Walking a nanobody across the S23 ribosomal protein, mutation by mutation

The target is the S23 ribosomal protein from a bacterium of the Parcubacteria group, and the binder is a nanobody, a single antibody domain that grips mainly with three loops, CDR1, CDR2 and CDR3. Residues are numbered sequentially along each chain as shown.

Target sequence: MAYFHQDLTQAKWNALPKDKQILNVASELLRARNSLAHGYDDNFHNSMDRALELIDLSLNDRQQWLGGSLKELLRFREYLAGFYQARKPADDFSKLIENFLLFHPQSSLVRL

Starting nanobody: QVQLQESGGGLVQAGGSLRLSCAASGRTDSINTVGWFRKAPGKEREFVAAILWEIGSTYYADSVKGRFAFSRDNAKNTVYLQMNSLKPEDTAVYYCVAATEVSSNDEDPKVYKYWGQGTQVTVSS

Backbone model:
Amino acid sequence: MAYFHQDLTQAKWNALPKDKQILNVASELLRARNSLAHGYDDNFHNSMDRALELIDLSLNDRQQWLGGSLKELLRFREYLAGFYQARKPADDFSKLIENFLLFHPQSSLVRL
Amino acid sequence: QVQLQESGGGLVQAGGSLRLSCAASGRTDSINTVGWFRKAPGKEREFVAAILWEIGSTYYADSVKGRFAFSRDNAKNTVYLQMNSLKPEDTAVYYCVAATEVSSNDEDPKVYKYWGQGTQVTVSS
């Protein structure tokens, strides 16, 4: 399928508060990290593709992602894509997830 | 509080199909993930599938990939597990589960705070 979240429209995504958007991206990133124990297998690639799709939806939510936070999310998207292509170590991926969670000032809802 | 009610279990011959339902009620806006675990006699609880409640992303144990399909009904607080090409090894009590937190391992039953009462699936050879 061309879209990994076929029932998820831009309008439905924009209706989620920014912190919910962050938590759903974090869910996909954590599944990808758990898959790293099996190498860069299909489960890892599927979760990374899903995470990138959600980030792209957030980048198009210009009401909630403005100015500096938009620029930082663009930079994060670039780092994530580079990690995906370069097959970087799992420990670096954990640090990348921690950096993403800085977008959520109260990330206590995430168990790393 | 979240309450989960499973239905749709039963007896089926190998190769057959069943569809399980899980209806959620209560504070359903707090749900992050809904999943299915199964418990067979003499075995530990086993992860079957999970769905991200708000966005519909689905995840499957390797043992059920390609045979089971997890979906949700946007008009209801209900999710479905379509189970095709059933094998005797799929015989178990199936539990609908829900988590309100994001975690690093959604295949760990300890992540899920809310559990249904279970529905029996029996696959005869």

In the starting model, the nanobody lies across helices of the target, with CDR2 at the center. There, the binder's I55 sits among the target's L8, W13, N24 and L54, while L52 rests on S27, E28 and R31. Beside them, E54 forms a salt bridge with K20. CDR3 adds V102, which nestles against L23, S27 and V110, and two acids: E101 pairs with R111 and D106 with R31. From CDR1, the backbone of D29 hydrogen-bonds to K20.

Nothing here was measured in a lab: the structures are predicted, and each effect is called from how a structure prediction model scores the interface. Each trial is compared with the parent sequence, meaning the best design so far.

Trial 1 makes the mutation Y59K, late in CDR2. The tyrosine hydrogen-bonds to the target's E28 and lies against R31 and R50. The change is predicted to boost binding, so K59 joins the parent sequence. The lysine still lies along R31, though with like charges close together, and the backbone of S57 gains a hydrogen bond to R31. The contacts don't plainly account for the gain; one possibility is that the nearby acid E28 offsets some of the repulsion.

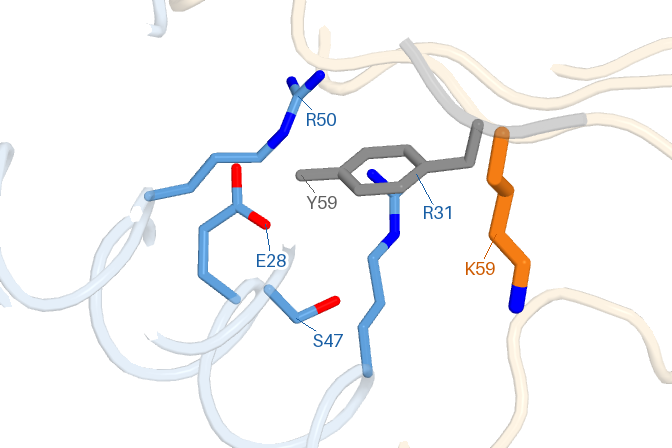
Y59K in close-up, with the old side chain in gray, the new one in orange and the target's E28, R31, S47 and R50 in blue. Dashes in these pictures mark polar contacts in a single prediction; a bond that most other predictions lack is treated as absent in the text.

Trial 2 turns to CDR3 with S104W. The serine is held by hydrogen bonds: its backbone bonds to N34 and to the backbone of R111, and its side chain bonds to the backbone of L112. This mutation is expected to hurt binding, and the parent sequence stays as it was. W104 reaches L30 and R33, but the serine's hydrogen bonds are gone, and so is the salt bridge between the binder's E101 and the target's R111. Those losses probably outweigh the new aromatic contact.

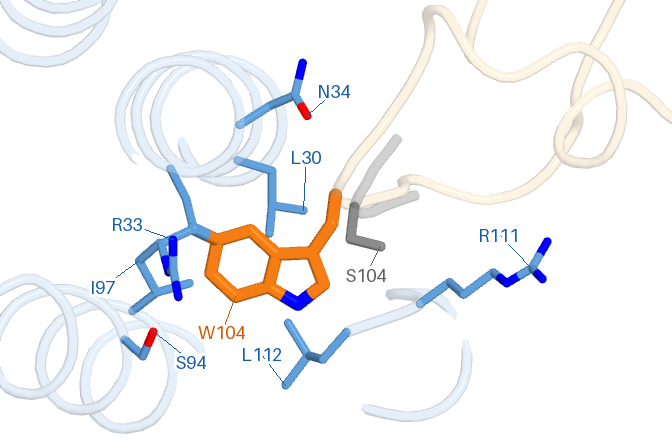
S104W in close-up, with the target's L30, R33, N34, S94, I97, R111 and L112.

Trial 3 pairs two CDR2 mutations, E54K/K59Q. E54 holds K20 through a salt bridge and hydrogen-bonds to N24, while K59 lies along R31. Together the changes are predicted to diminish binding severely, and they are not kept. K54 makes only slight contact with L16, whereas Q59 still touches R31 and gains a hydrogen bond to R50. Placing a positive charge where an acid had faced K20 is a likely cause, though the pair was not tested apart.

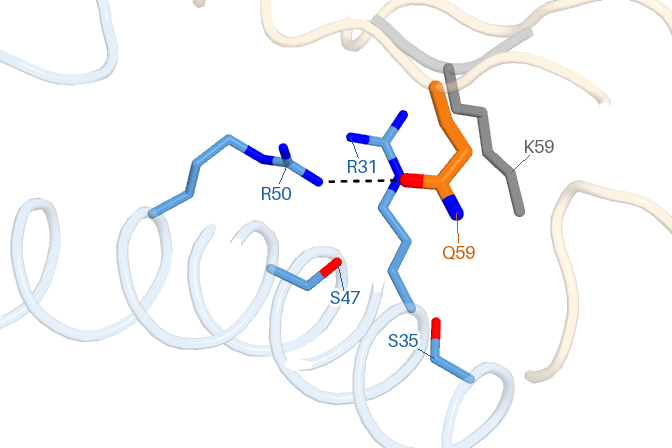
K59Q in close-up, with the target's R31, S35, S47 and R50.

Trial 4 is S57N, also in CDR2. In the parent sequence, S57 hydrogen-bonds to E28, R31 and R50, and its backbone bonds to R31 as well. The mutation is expected to hurt badly, and serine stays. The model does not settle on a reliable placement for this variant, so no new contacts can be read. Asparagine is also polar, so its larger size in a closely bonded spot may be the problem.

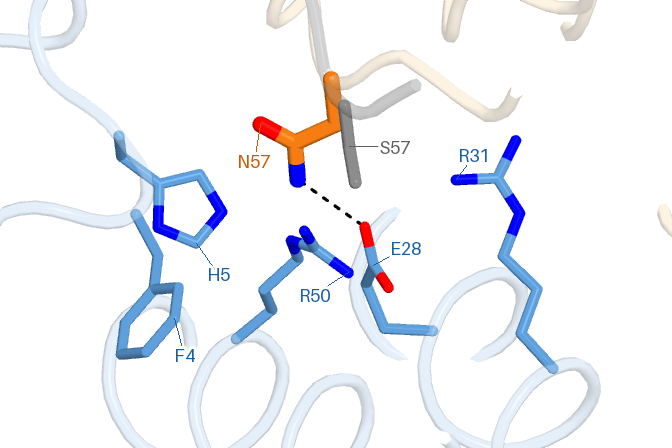
S57N in close-up, with the target's F4, H5, E28, R31 and R50.

Trial 5 combines T58I in CDR2 with V111I at the end of CDR3. Both old residues sit at the margin: T58 grazes R31, and the binder's V111 grazes the target's R111. Binding is predicted to stay about level, and the parent sequence is unchanged. I58 grazes R31 just as threonine did, and I111 has no lasting contact. With so little touching the target at either position, a small effect is unsurprising.

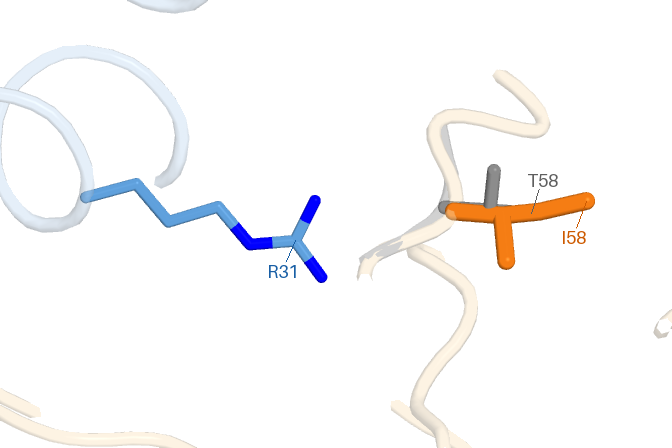
T58I in close-up, with the target's R31.

Trial 6 reverses a charge in CDR3 with E101R. The glutamate forms a salt bridge with the target's R111. The model expects next to no change in binding, so the mutation is not carried forward. The nanobody does settle in a different pose, where R101 lies against L8 and N24. Arginine would repel R111 in the old arrangement, which may be why the pose shifts.

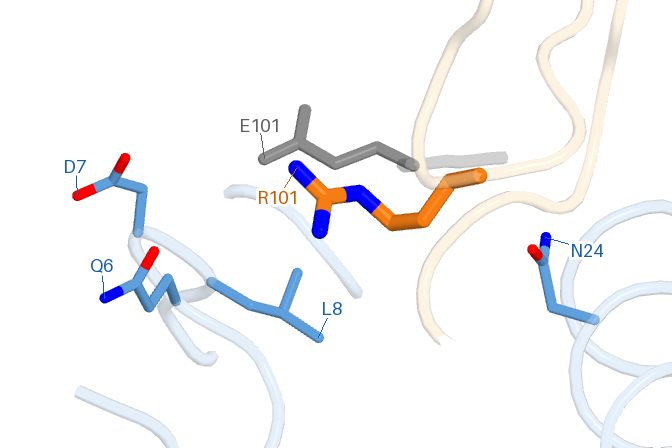
E101R in close-up, with the old binder laid onto the new pose and the target's Q6, D7, L8 and N24.

Trial 7 tests L52N/T58E in CDR2. L52 rests on S27, E28 and R31; T58 only grazes R31. The pair is predicted to diminish binding by a wide margin and is dropped. N52 keeps just a hydrogen bond to S27, and E58 finds no stable partner. Swapping a greasy side chain for a polar one at position 52 probably costs packing, although E58 may contribute.

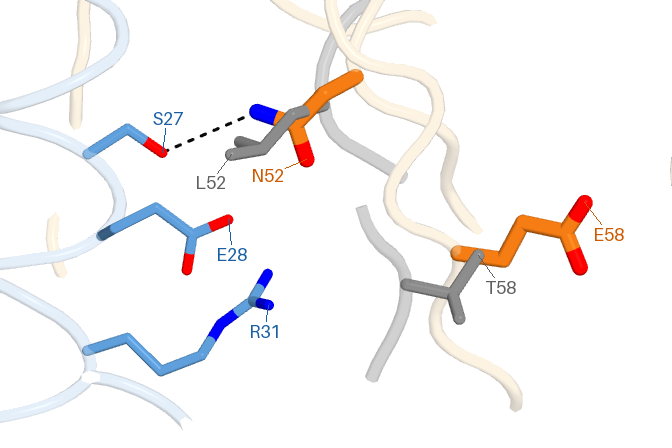
L52N and T58E in close-up, with the target's S27, E28 and R31.

Trial 8 joins E54D in CDR2 to S104W in CDR3. E54 has its salt bridge with K20 and hydrogen bond to N24; S104 has the hydrogen bonds described in trial 2. This combination is expected to help, and both mutations enter the parent sequence. D54 keeps the salt bridge and the bond to N24 while also touching L16. W104 now spreads over L30, R33, S94 and I97, and its backbone keeps the bond to N34. That broader aromatic contact may explain the gain, but E54D was never tried alone, so its share is unknown.

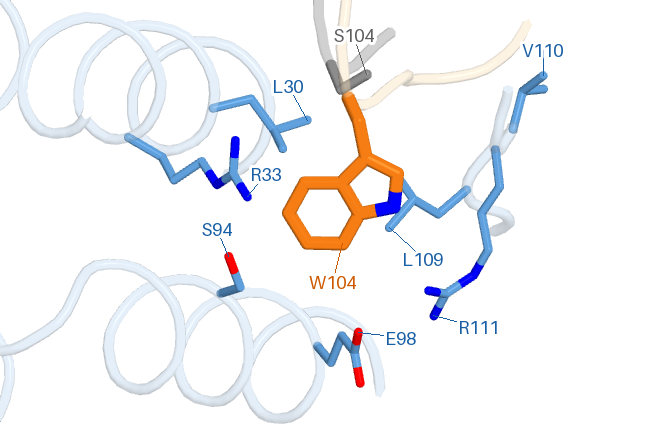
S104W in close-up, with the target's L30, R33, S94, E98, L109, V110 and R111.

Trial 9 makes S103D/D108E, both in CDR3. S103 brushes L30, and D108 has no steady contact with the target. The pair is predicted to weaken binding, and the parent sequence stands. D103 brushes L30 and R111, while E108 still touches nothing consistently. These contacts do not explain the loss.

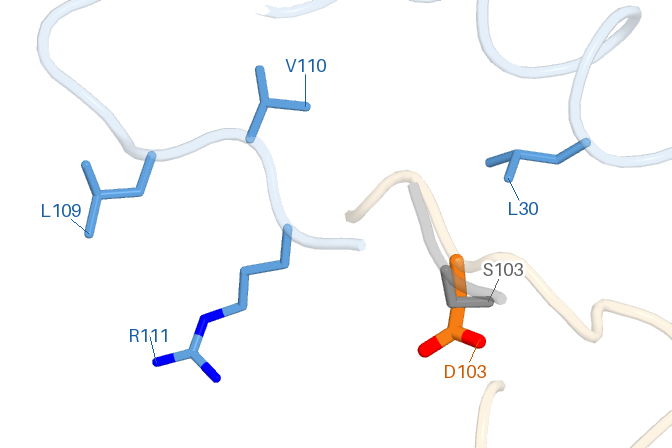
S103D in close-up, with the target's L30, L109, V110 and R111.

Trial 10 goes back to CDR2 with I51V/D54W. I51 lightly touches R31, and D54 has its salt bridge with K20. The outlook is much poorer binding, so neither mutation is kept. No dependable placement emerges from the model. Tryptophan has no charge to offer K20, which is the likelier source of trouble, but the two changes came together.

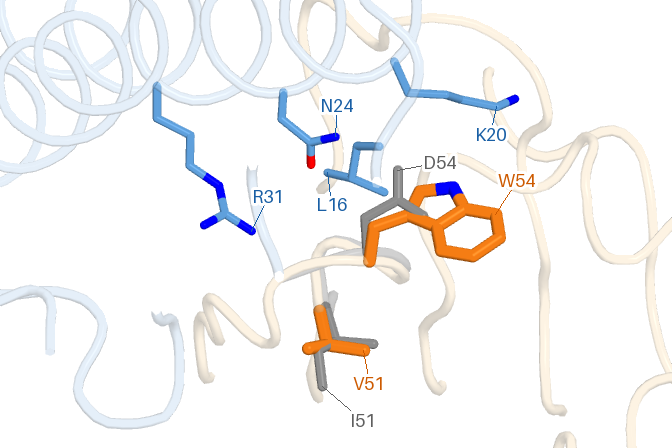
D54W and I51V in close-up, with the target's L16, K20, N24 and R31.

Trial 11 makes two small swaps, S30T in CDR1 and T58S in CDR2. S30 grazes K20 and T58 grazes R31. Together they are predicted to improve binding, and both become part of the parent sequence. T30 and S58 touch the same residues just as lightly as before, so the contacts give no reason for the gain, nor do they show which swap matters.

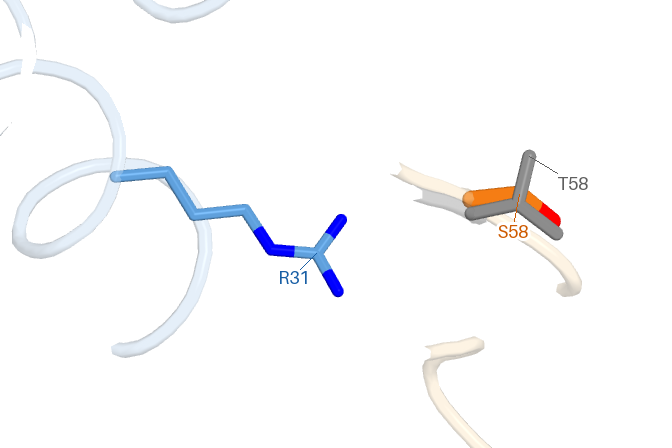
T58S in close-up, with the target's R31.

Trial 12 changes two CDR3 contacts with V102H/D106E. V102 sits among L23, L30 and L109, and D106 forms a salt bridge with R31. The pair is expected to hurt binding greatly and is set aside. Again the model gives no trustworthy pose. Histidine is more polar than valine and fits poorly among leucines, which may be the main problem, since D106E at least preserves the negative charge.

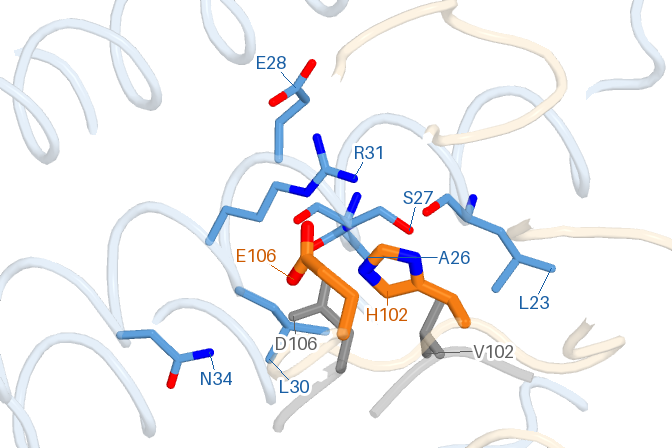
V102H and D106E in close-up, with the variant laid onto the earlier design's pose and the target's L23, A26, S27, E28, L30, R31 and N34.

Trial 13 combines D29E in CDR1 with E101K in CDR3. The backbone of D29 bonds to K20, and E101 now rests on S108 and V110 rather than pairing with R111. Predicted binding barely moves, and the parent sequence is retained. E29 keeps the backbone bond, and K101 still touches V110. With no salt bridge at position 101 to lose, reversing its charge may cost little.

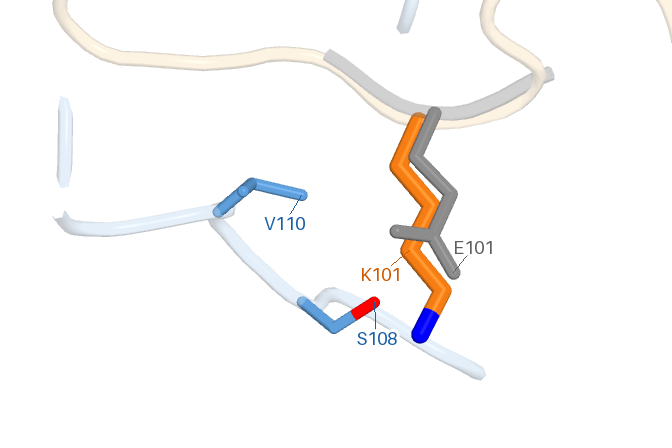
E101K in close-up, with the target's S108 and V110.

Trial 14 is I55Y, in the middle of CDR2. The isoleucine is surrounded by H5, L8, W13, N24 and L54. The mutation is predicted to be strongly damaging, and isoleucine stays. Y55 lies instead against L8, K12 and L16, losing W13 and L54. Tyrosine is larger and carries a polar hydroxyl, so it probably fits this mostly greasy pocket poorly.

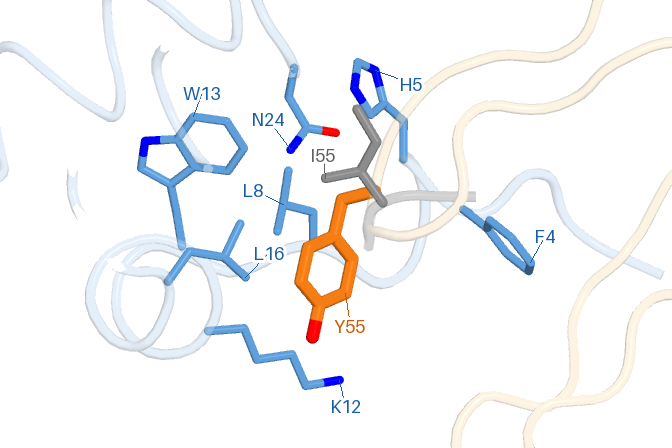
I55Y in close-up, with the target's F4, H5, L8, K12, W13, L16 and N24.

Trial 15 makes L52G/I55Y. L52 covers S27, E28 and R31, and I55 fills the pocket just described. Predicted binding falls sharply, and the parent sequence holds. G52 only grazes R31, while Y55 reaches L8 and L16. Glycine has no side chain to replace leucine's packing, which likely adds to the poor fit of tyrosine.

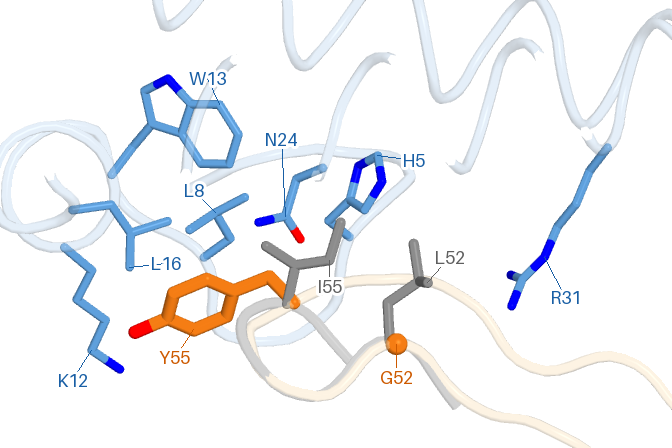
I55Y and L52G in close-up, with the target's H5, L8, K12, W13, L16, N24 and R31.

Trial 16 pairs L52M with S58Y. L52 has the same three neighbors, and S58 grazes R31. The two are expected to harm binding considerably and are not adopted. Yet M52 touches the same three residues, and Y58 still only grazes R31. The listed contacts leave this drop unexplained.

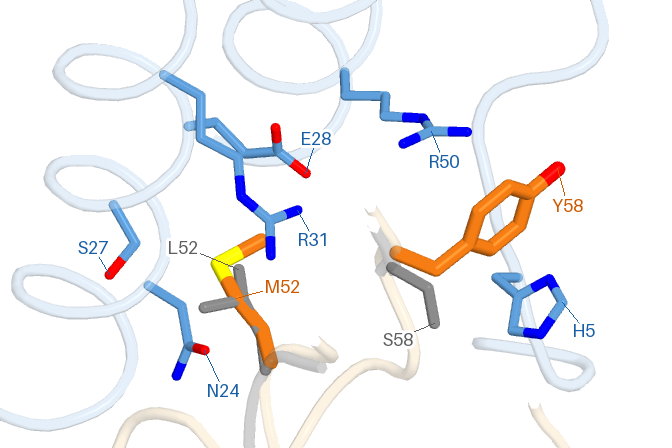
L52M and S58Y in close-up, with the target's H5, N24, S27, E28, R31 and R50.

The overall best is therefore the parent sequence set in trial 11, which carries S30T, E54D, T58S, Y59K and S104W. It is predicted to bind far better than the starting design.

Final nanobody: QVQLQESGGGLVQAGGSLRLSCAASGRTDTINTVGWFRKAPGKEREFVAAILWDIGSSKYADSVKGRFAFSRDNAKNTVYLQMNSLKPEDTAVYYCVAATEVSWNDEDPKVYKYWGQGTQVTVSS

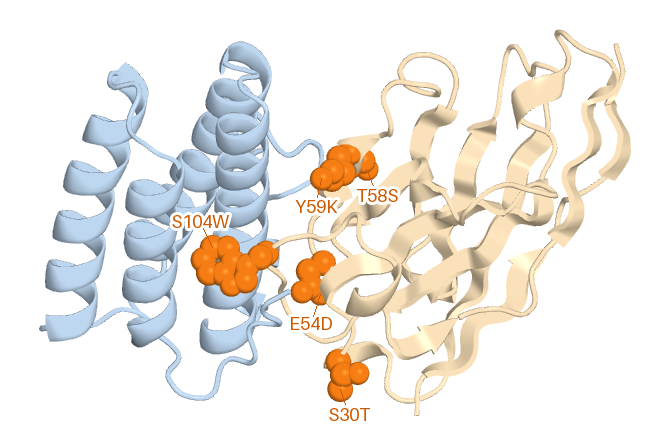
The whole final complex, with the target in pale blue, the binder in pale orange and the side chains that differ from the start as orange spheres.

What does this target want from a binder? The predictions favor a greasy, well-fitted center in CDR2. Isoleucine suits position 55, and tyrosine there is a poor choice. Leucine is best kept at 52, since every pair that replaced it did much worse, though none tested it alone. Position 54 favors a short acid facing K20; the pairs that put lysine or tryptophan there fared badly. Position 57 favors a small serine that can hydrogen-bond to E28, R31 and R50, and asparagine is best avoided.

Around that center, lysine is favored over tyrosine at 59, despite the nearby R31. Position 58 touches little; serine is in the best design, while glutamate and tyrosine appeared only in losing pairs. In CDR3, valine suits the leucine-lined site at 102, and an acid at 106 can pair with R31. Tryptophan at 104 is favored only in context: it hurt alone and helped alongside E54D. Position 101 looks tolerant of either charge. The broad lesson is to fill the greasy pockets snugly, meet K20 and R31 with acids, and keep small polar residues where hydrogen bonds are crowded.